The target is the hemin receptor from Alphaproteobacteria.

Target sequence: MTEHSMTPEETRCVQTTLAILQKKADRATAVFYERLFTRNPELRQLFLGDIREQGQKLMAMLRMIAKTADSLHAIAPAIENLGIQHVRFHVKPTDYTAFGEALLEMLALELGPDFTPEARNAWNQLYGEIANLMKEAGKDVVR

Starting binder sequence: SISPATAVEAAIDLFFVEFNGPEISEYDIIKELYEKHKEYIEAYEKELEEGEYEDEEDKEDDKILLEMHKDAKEFFKEKLEEQ

Here is the predicted structure of the unmutated complex.
Amino acid sequence: MTEHSMTPEETRCVQTTLAILQKKADRATAVFYERLFTRNPELRQLFLGDIREQGQKLMAMLRMIAKTADSLHAIAPAIENLGIQHVRFHVKPTDYTAFGEALLEMLALELGPDFTPEARNAWNQLYGEIANLMKEAGKDVVR
Amino acid sequence: SISPATAVEAAIDLFFVEFNGPEISEYDIIKELYEKHKEYIEAYEKELEEGEYEDEEDKEDDKILLEMHKDAKEFFKEKLEEQ
Repeated sequence: MTEHSMTPEETRCVQTTLAILQKKADRATAVFYERLFTRNPELRQLFLGDIREQGQKLMAMLRMIAKTADSLHAIAPAIENLGIQHVRFHVKPTDYTAFGEALLEMLALELGPDFTPEARNAWNQLYGEIANLMKEAGKDVVR
Repeated sequence: SISPATAVEAAIDLFFVEFNGPEISEYDIIKELYEKHKEYIEAYEKELEEGEYEDEEDKEDDKILLEMHKDAKEFFKEKLEEQ
């Protein structure tokens, strides 16, 4: 009944791999958006900003999410509320899915041997739980 | 200080503006987003002024997020003025 919790080992995996990723943030960002737009060409028209600013946004978001890895169930109600609000802002379930797929592909490419099966599982658990909370909370919102 | 929940909310909101902000045309939603980013700016400015940071990287992250929320606020302000 607490399956959306991260273990201490999973938390450490995310934090360790993120520290490696942050040292190549510009390249990781470029790879992330390339994979995102290759899989979701319609989103390319929405990418209007400076690629460097987008990298700072991506890394800041990943760092904030990583900090919550050991407290996901404590913040779950806030994340669910955010998911409800995002429906009103036209965020679609497929946007969360597209982000997750691009994230995991970028991690695999940029981390190489450091992206162990354990690290992949930890990142998938972390982002997957956040995305699932938002998608499930928002799925019945109509207005 | 900024709660962990608020920090994650602010970061997720900021990121997904990139996917959907240009597509949003409803005046009331644009105004709501403008006000939401103003609130995040206030929270980050207060944290940067008053907060006790354990890690210098955490403080630098808040500075980056603050500037990004300022940019988002200006984006939605401009959209309001186009109405």

All structures and binding changes here are a computational model's predictions, not experimental observations.

Would swapping the starting binder for the E9→V + P22→E + E32→L variant improve predicted binding? No, it is a large setback, and no reliable complex emerges. Originally, binder E9 rests against target L82, P22 against target L46 and L48, and E32 forms a salt bridge with target R88. Losing that bridge or putting charge beside the leucines could hurt, but the effects can't be separated.

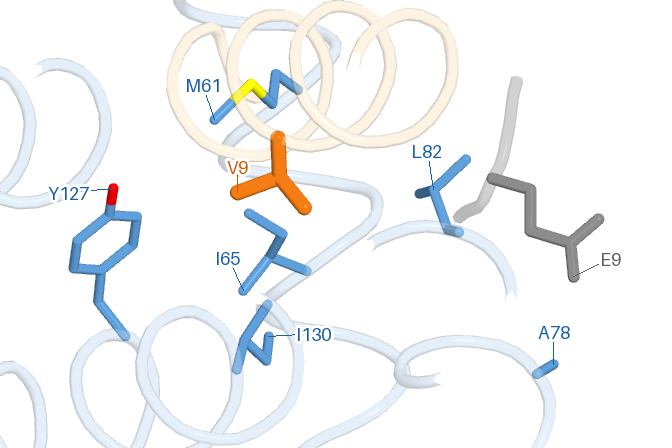
E9→V overlaid on the earlier pose near target A78 and L82, with the old side chain gray, the new one orange and target residues blue. In every panel, a dashed line is a polar contact in that particular model; some don't hold up in repeat predictions, and the text doesn't count them.

Does D13→W + M68→R gain or lose predicted affinity? It loses a great deal, leaving no dependable pose. Tryptophan gives up binder D13's hydrogen bond to target H86, while arginine brings positive charge to where M68 touches target Q56 and K57. Either could be responsible.

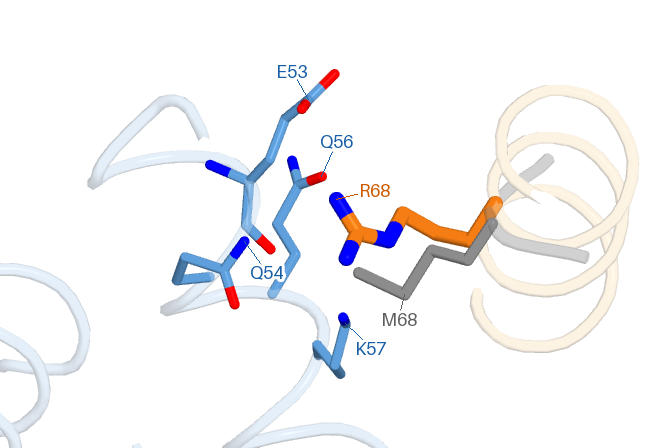
M68→R overlaid on the earlier pose near target Q56 and K57.

Which way does predicted binding move with N20→F + G21→W + E26→D? It stays about level, so the starting binder remains the best design so far. In the binder's first helix, F20 trades asparagine's hydrogen bond to target D95 for packing against L43, V91 and D95. W21 finds no lasting partner, and the shorter D26 loses the hydrogen bond to target H90. Gains and losses may cancel.

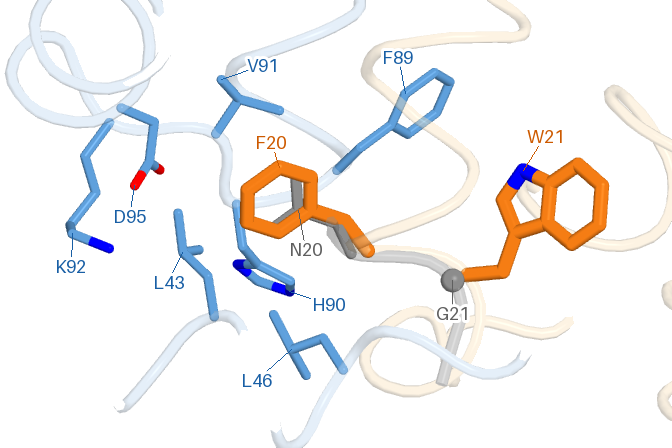
N20→F and G21→W with target L43, V91 and D95.

How does N20→F alone alter predicted recognition of the target? Recognition worsens sharply, with no credible pose. The ring cannot keep the hydrogen bond to target D95, but that was also true in the previous trial. Its effect seems to depend on the accompanying edits.

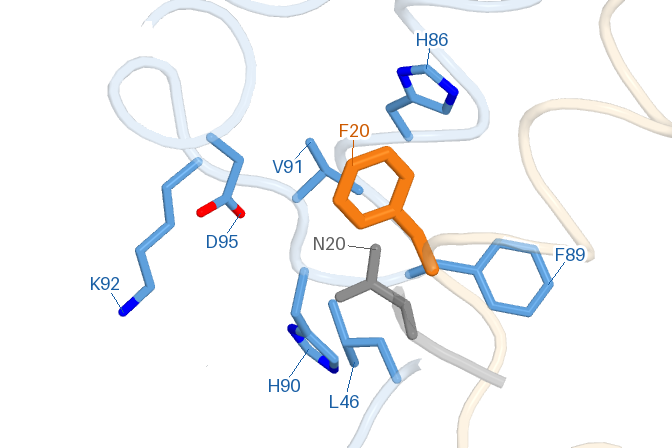
N20→F with target V91 and D95.

Would N20→F + E23→R be a predicted improvement? Yes, and it becomes the best design so far. Binder F20 nestles against target L46, V91, D95 and F99. R23 keeps the glutamate's contact with target L46 and adds a salt bridge to D95 and a hydrogen bond to the H90 backbone, despite the like charge of K92 nearby. Arginine rescues the phenylalanine edit, perhaps by giving D95 a new polar partner.

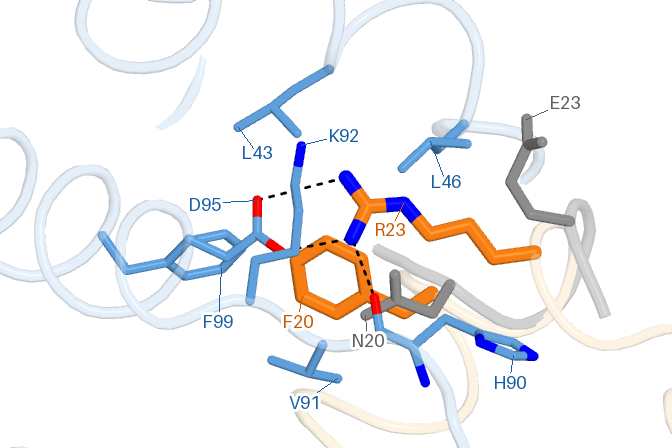
N20→F and E23→R with target L46, H90, D95 and F99.

Does E18→S gain or lose predicted affinity against the best design so far? It gains, and is carried forward. In the first helix, a salt bridge to target K57 gives way to a hydrogen bond and packing with the same lysine, and binder F19 picks up target Q54. The smaller side chain may let the helix settle better. R23's bridge to target D95 also disappears, so it seems dispensable here.

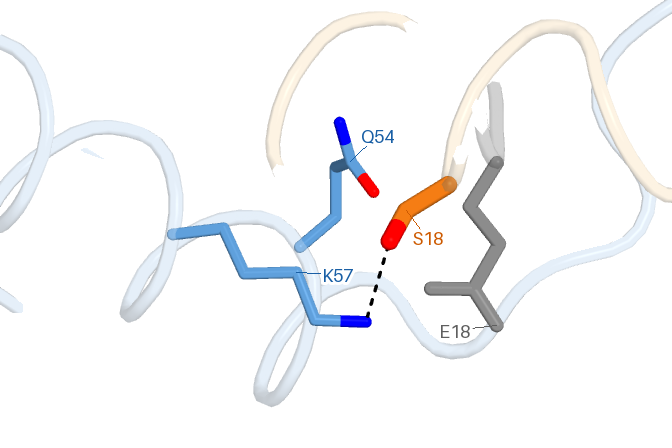
E18→S with target Q54 and K57.

In which direction does P22→Q move predicted binding? Downward. Like proline, the glutamine touches target L48, but binder F15 loses its backbone hydrogen bond to target Q54, and F19 loses touch with that residue too. A rigid, nonpolar proline may suit this spot beside a leucine better than a flexible amide.

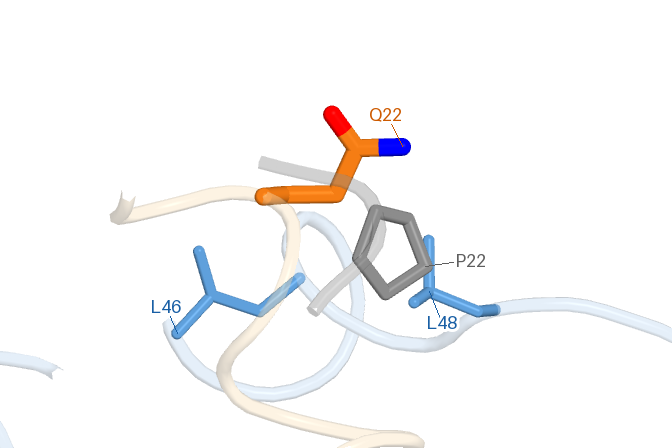
P22→Q with target L46 and L48.

How does V8→F + I29→D + A43→L alter predicted recognition? It worsens. Binder F8 reaches further than valine, to target I65, I79, L82 and I130, but lets go of M64, and binder I12 loses target M61. In the second helix, D29 keeps target R88 but drops F89, while L43 stays off the interface. The ring may be displacing the first helix, though this trial doesn't isolate it.

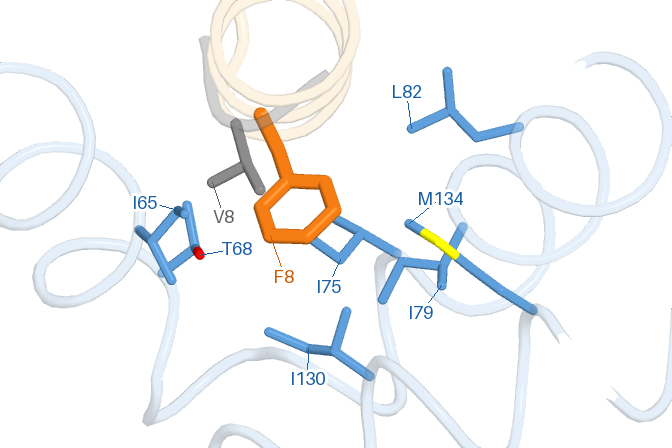
V8→F with target I65, T68, I75, I79 and L82.

Would I2→M + I29→D improve on the best design so far? No, the prediction is a lateral change, and neither edit is kept. Binder position 2 has no stable target contact either way. D29 exchanges packing on target R88 and F89 for a salt bridge with R88, apparently a fair trade, which points toward the other edits in the previous trial. The F15 and F19 contacts with target Q54 vanish here too, so their loss need not be costly.

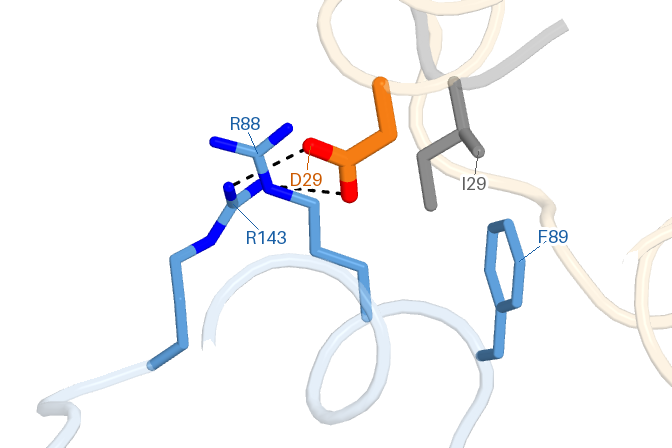
I29→D with target R88 and F89.

Is V8→Y predicted to gain or lose affinity? It loses heavily, and no trustworthy pose remains. Binder V8 fits against target M64, T68 and I75. Tyrosine is probably too bulky for this largely nonpolar site, in keeping with the phenylalanine variant, and its hydroxyl may be hard to satisfy.

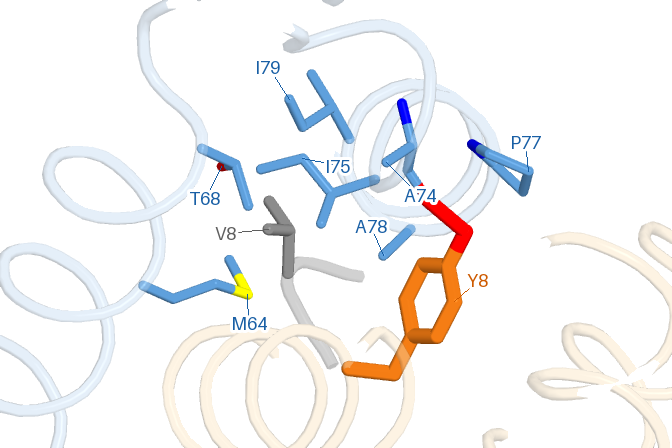
V8→Y with target M64, T68 and I75.

Which way does P4→Y send predicted binding? Steeply downward. At the start of the first helix, proline only grazes target T68 and I75, whereas tyrosine leans on T68. Farther along, binder S18 loses its hydrogen bond to target K57, and the Q54 contacts go. The ring may nudge the helix, but the contacts don't account for so large a drop.

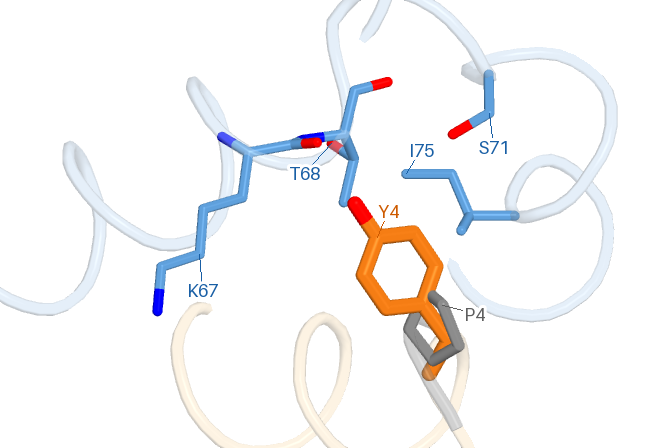
P4→Y with target T68 and I75.

What does L14→P + R23→F do to predicted recognition? It worsens greatly, without a convincing complex. Binder L14 lies against target K57, and R23 against L46. A mid-helix proline breaks backbone hydrogen bonding, making it a likely culprit, though removing the arginine that rescued F20 could also matter.

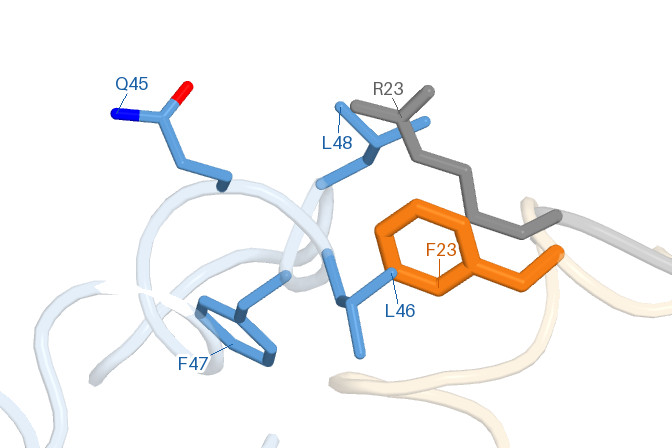
R23→F overlaid on the earlier pose near target L46 and L48.

Would adopting F16→E + F19→R improve predicted binding? No, it is a severe setback, with no reliable pose. Binder F16 sits among target H86, Y96 and F99, while F19 fills a pocket that includes Y33, L36, F37, L43 and F47. Burying charges in such oily surroundings is probably very costly.

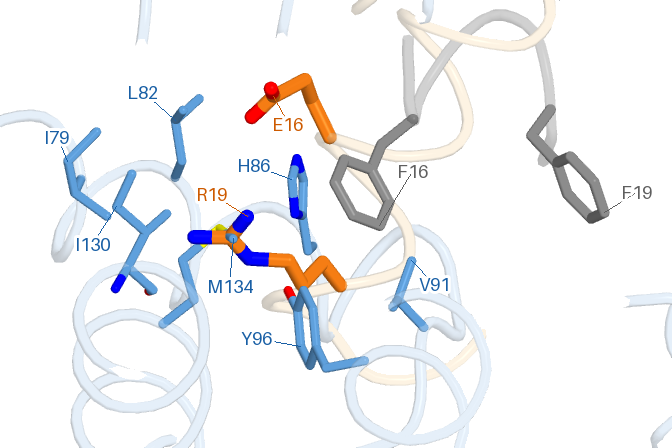
F16→E and F19→R overlaid on the earlier pose, with target H86, V91 and Y96.

Does A11→E + I24→H gain or lose predicted affinity? It loses substantially, and the model cannot place the binder with confidence. Binder A11 meets target M64, and I24, in the loop after the first helix, meets F89. Both edits put polar groups against hydrophobic partners, so either may be at fault.

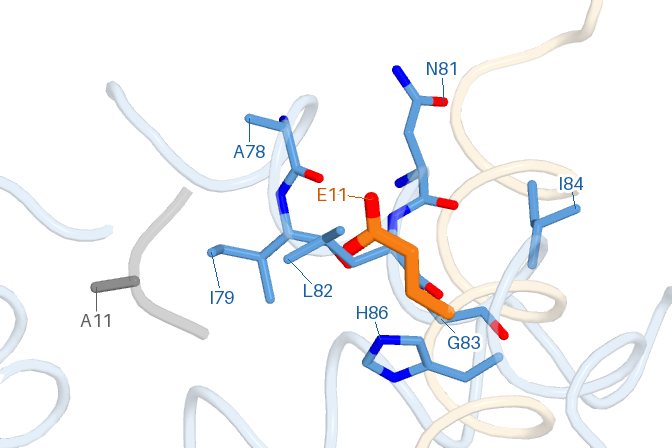
A11→E overlaid on the earlier pose, with target A78, I79 and L82.

Where does predicted binding go with E9→W + F20→Y + D58→Y? Far downward, with no dependable complex. The edits add bulk beside target L82, introduce a hydroxyl where binder F20 meets target V91, D95 and F99, and remove the third helix's D58 salt bridge to target K67. Their individual costs are unknown.

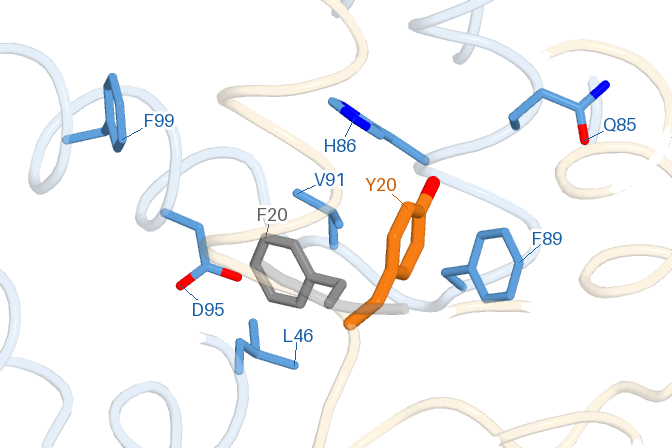
F20→Y with target V91, D95 and F99.

How does A11→G + I12→V + S18→P alter predicted recognition? It deteriorates badly, and no credible pose is found. Glycine and valine trim the binder's surface against target M64 and against M61, I65, L82 and M134, respectively. Proline removes the hydroxyl that bonds to target K57. Both glycine and proline may also destabilize the helix.

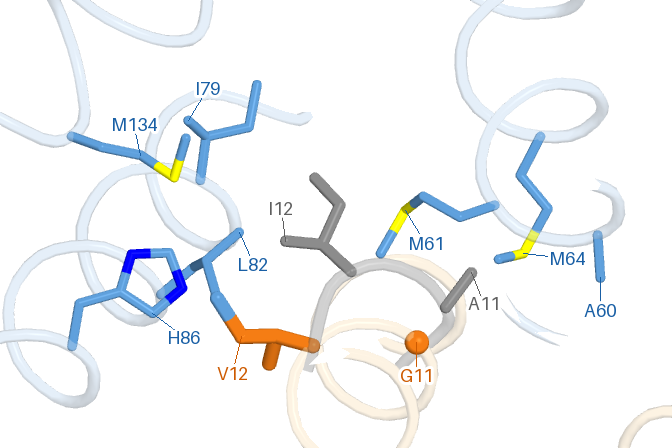
A11→G and I12→V with target M61, M64, L82 and M134.

Would swapping in P4→K + L33→I + E57→Q improve predicted binding? Yes, and these edits are kept. Binder K4 rests on target T68, I33 preserves leucine's contact with target F89, and Q57 stays clear of the target. Binder D28 also gains a salt bridge to target R88. No edit can take sole credit, and since tyrosine at position 4 also reached T68, that contact alone doesn't explain the gain.

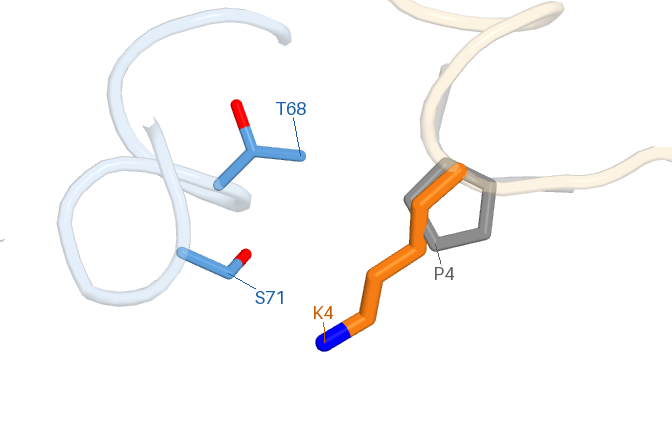
P4→K with target T68 and S71.

The best design overall carries P4→K + E18→S + N20→F + E23→R + L33→I + E57→Q. It is predicted to bind far better than the starting binder, with a confidently modelled interface.

Final sequence: SISKATAVEAAIDLFFVSFFGPRISEYDIIKEIYEKHKEYIEAYEKELEEGEYEDEQDKEDDKILLEMHKDAKEFFKEKLEEQ

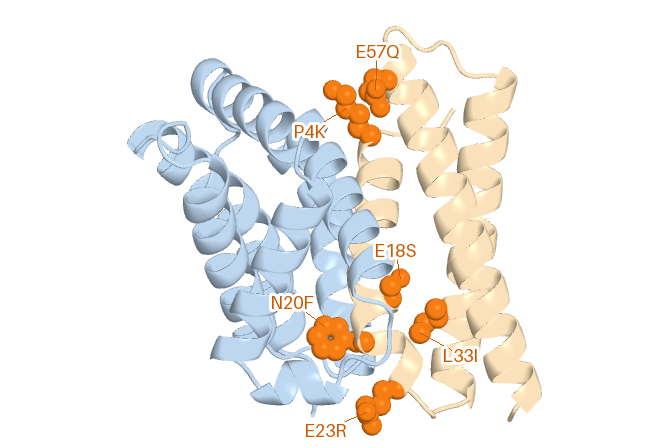
The final complex, with the target pale blue, the binder pale orange and side chains that differ from the start as orange spheres.

The predictions favor an unbroken first helix with a well-fitted hydrophobic face. Binder F15, F16 and F19 supply aromatic rings to the nonpolar region around target F99, while I12 meets M61, I65, L82 and M134. Compact side chains suit binder positions 8 and 11, beside target M64. Serine is preferred to glutamate at 18, and proline to glutamine at 22. Phenylalanine at 20 is favored together with arginine at 23, but not alone.

Around this core, the favored design sets binder I24, I29 and I33 against target F89, though position 29 appears to tolerate aspartate. Acidic side chains handle the polar edges: binder D13 pairs with target H86, D28 and E32 with R88, and D58 and D61 with the R63 and K67 patch.

The predictions disfavor tyrosine at binder positions 4 and 8. From combined edits, they also suggest avoiding charges on the hydrophobic face and proline or glycine in the middle of the first helix. A side chain that touches more of the target is not necessarily one that fits it better.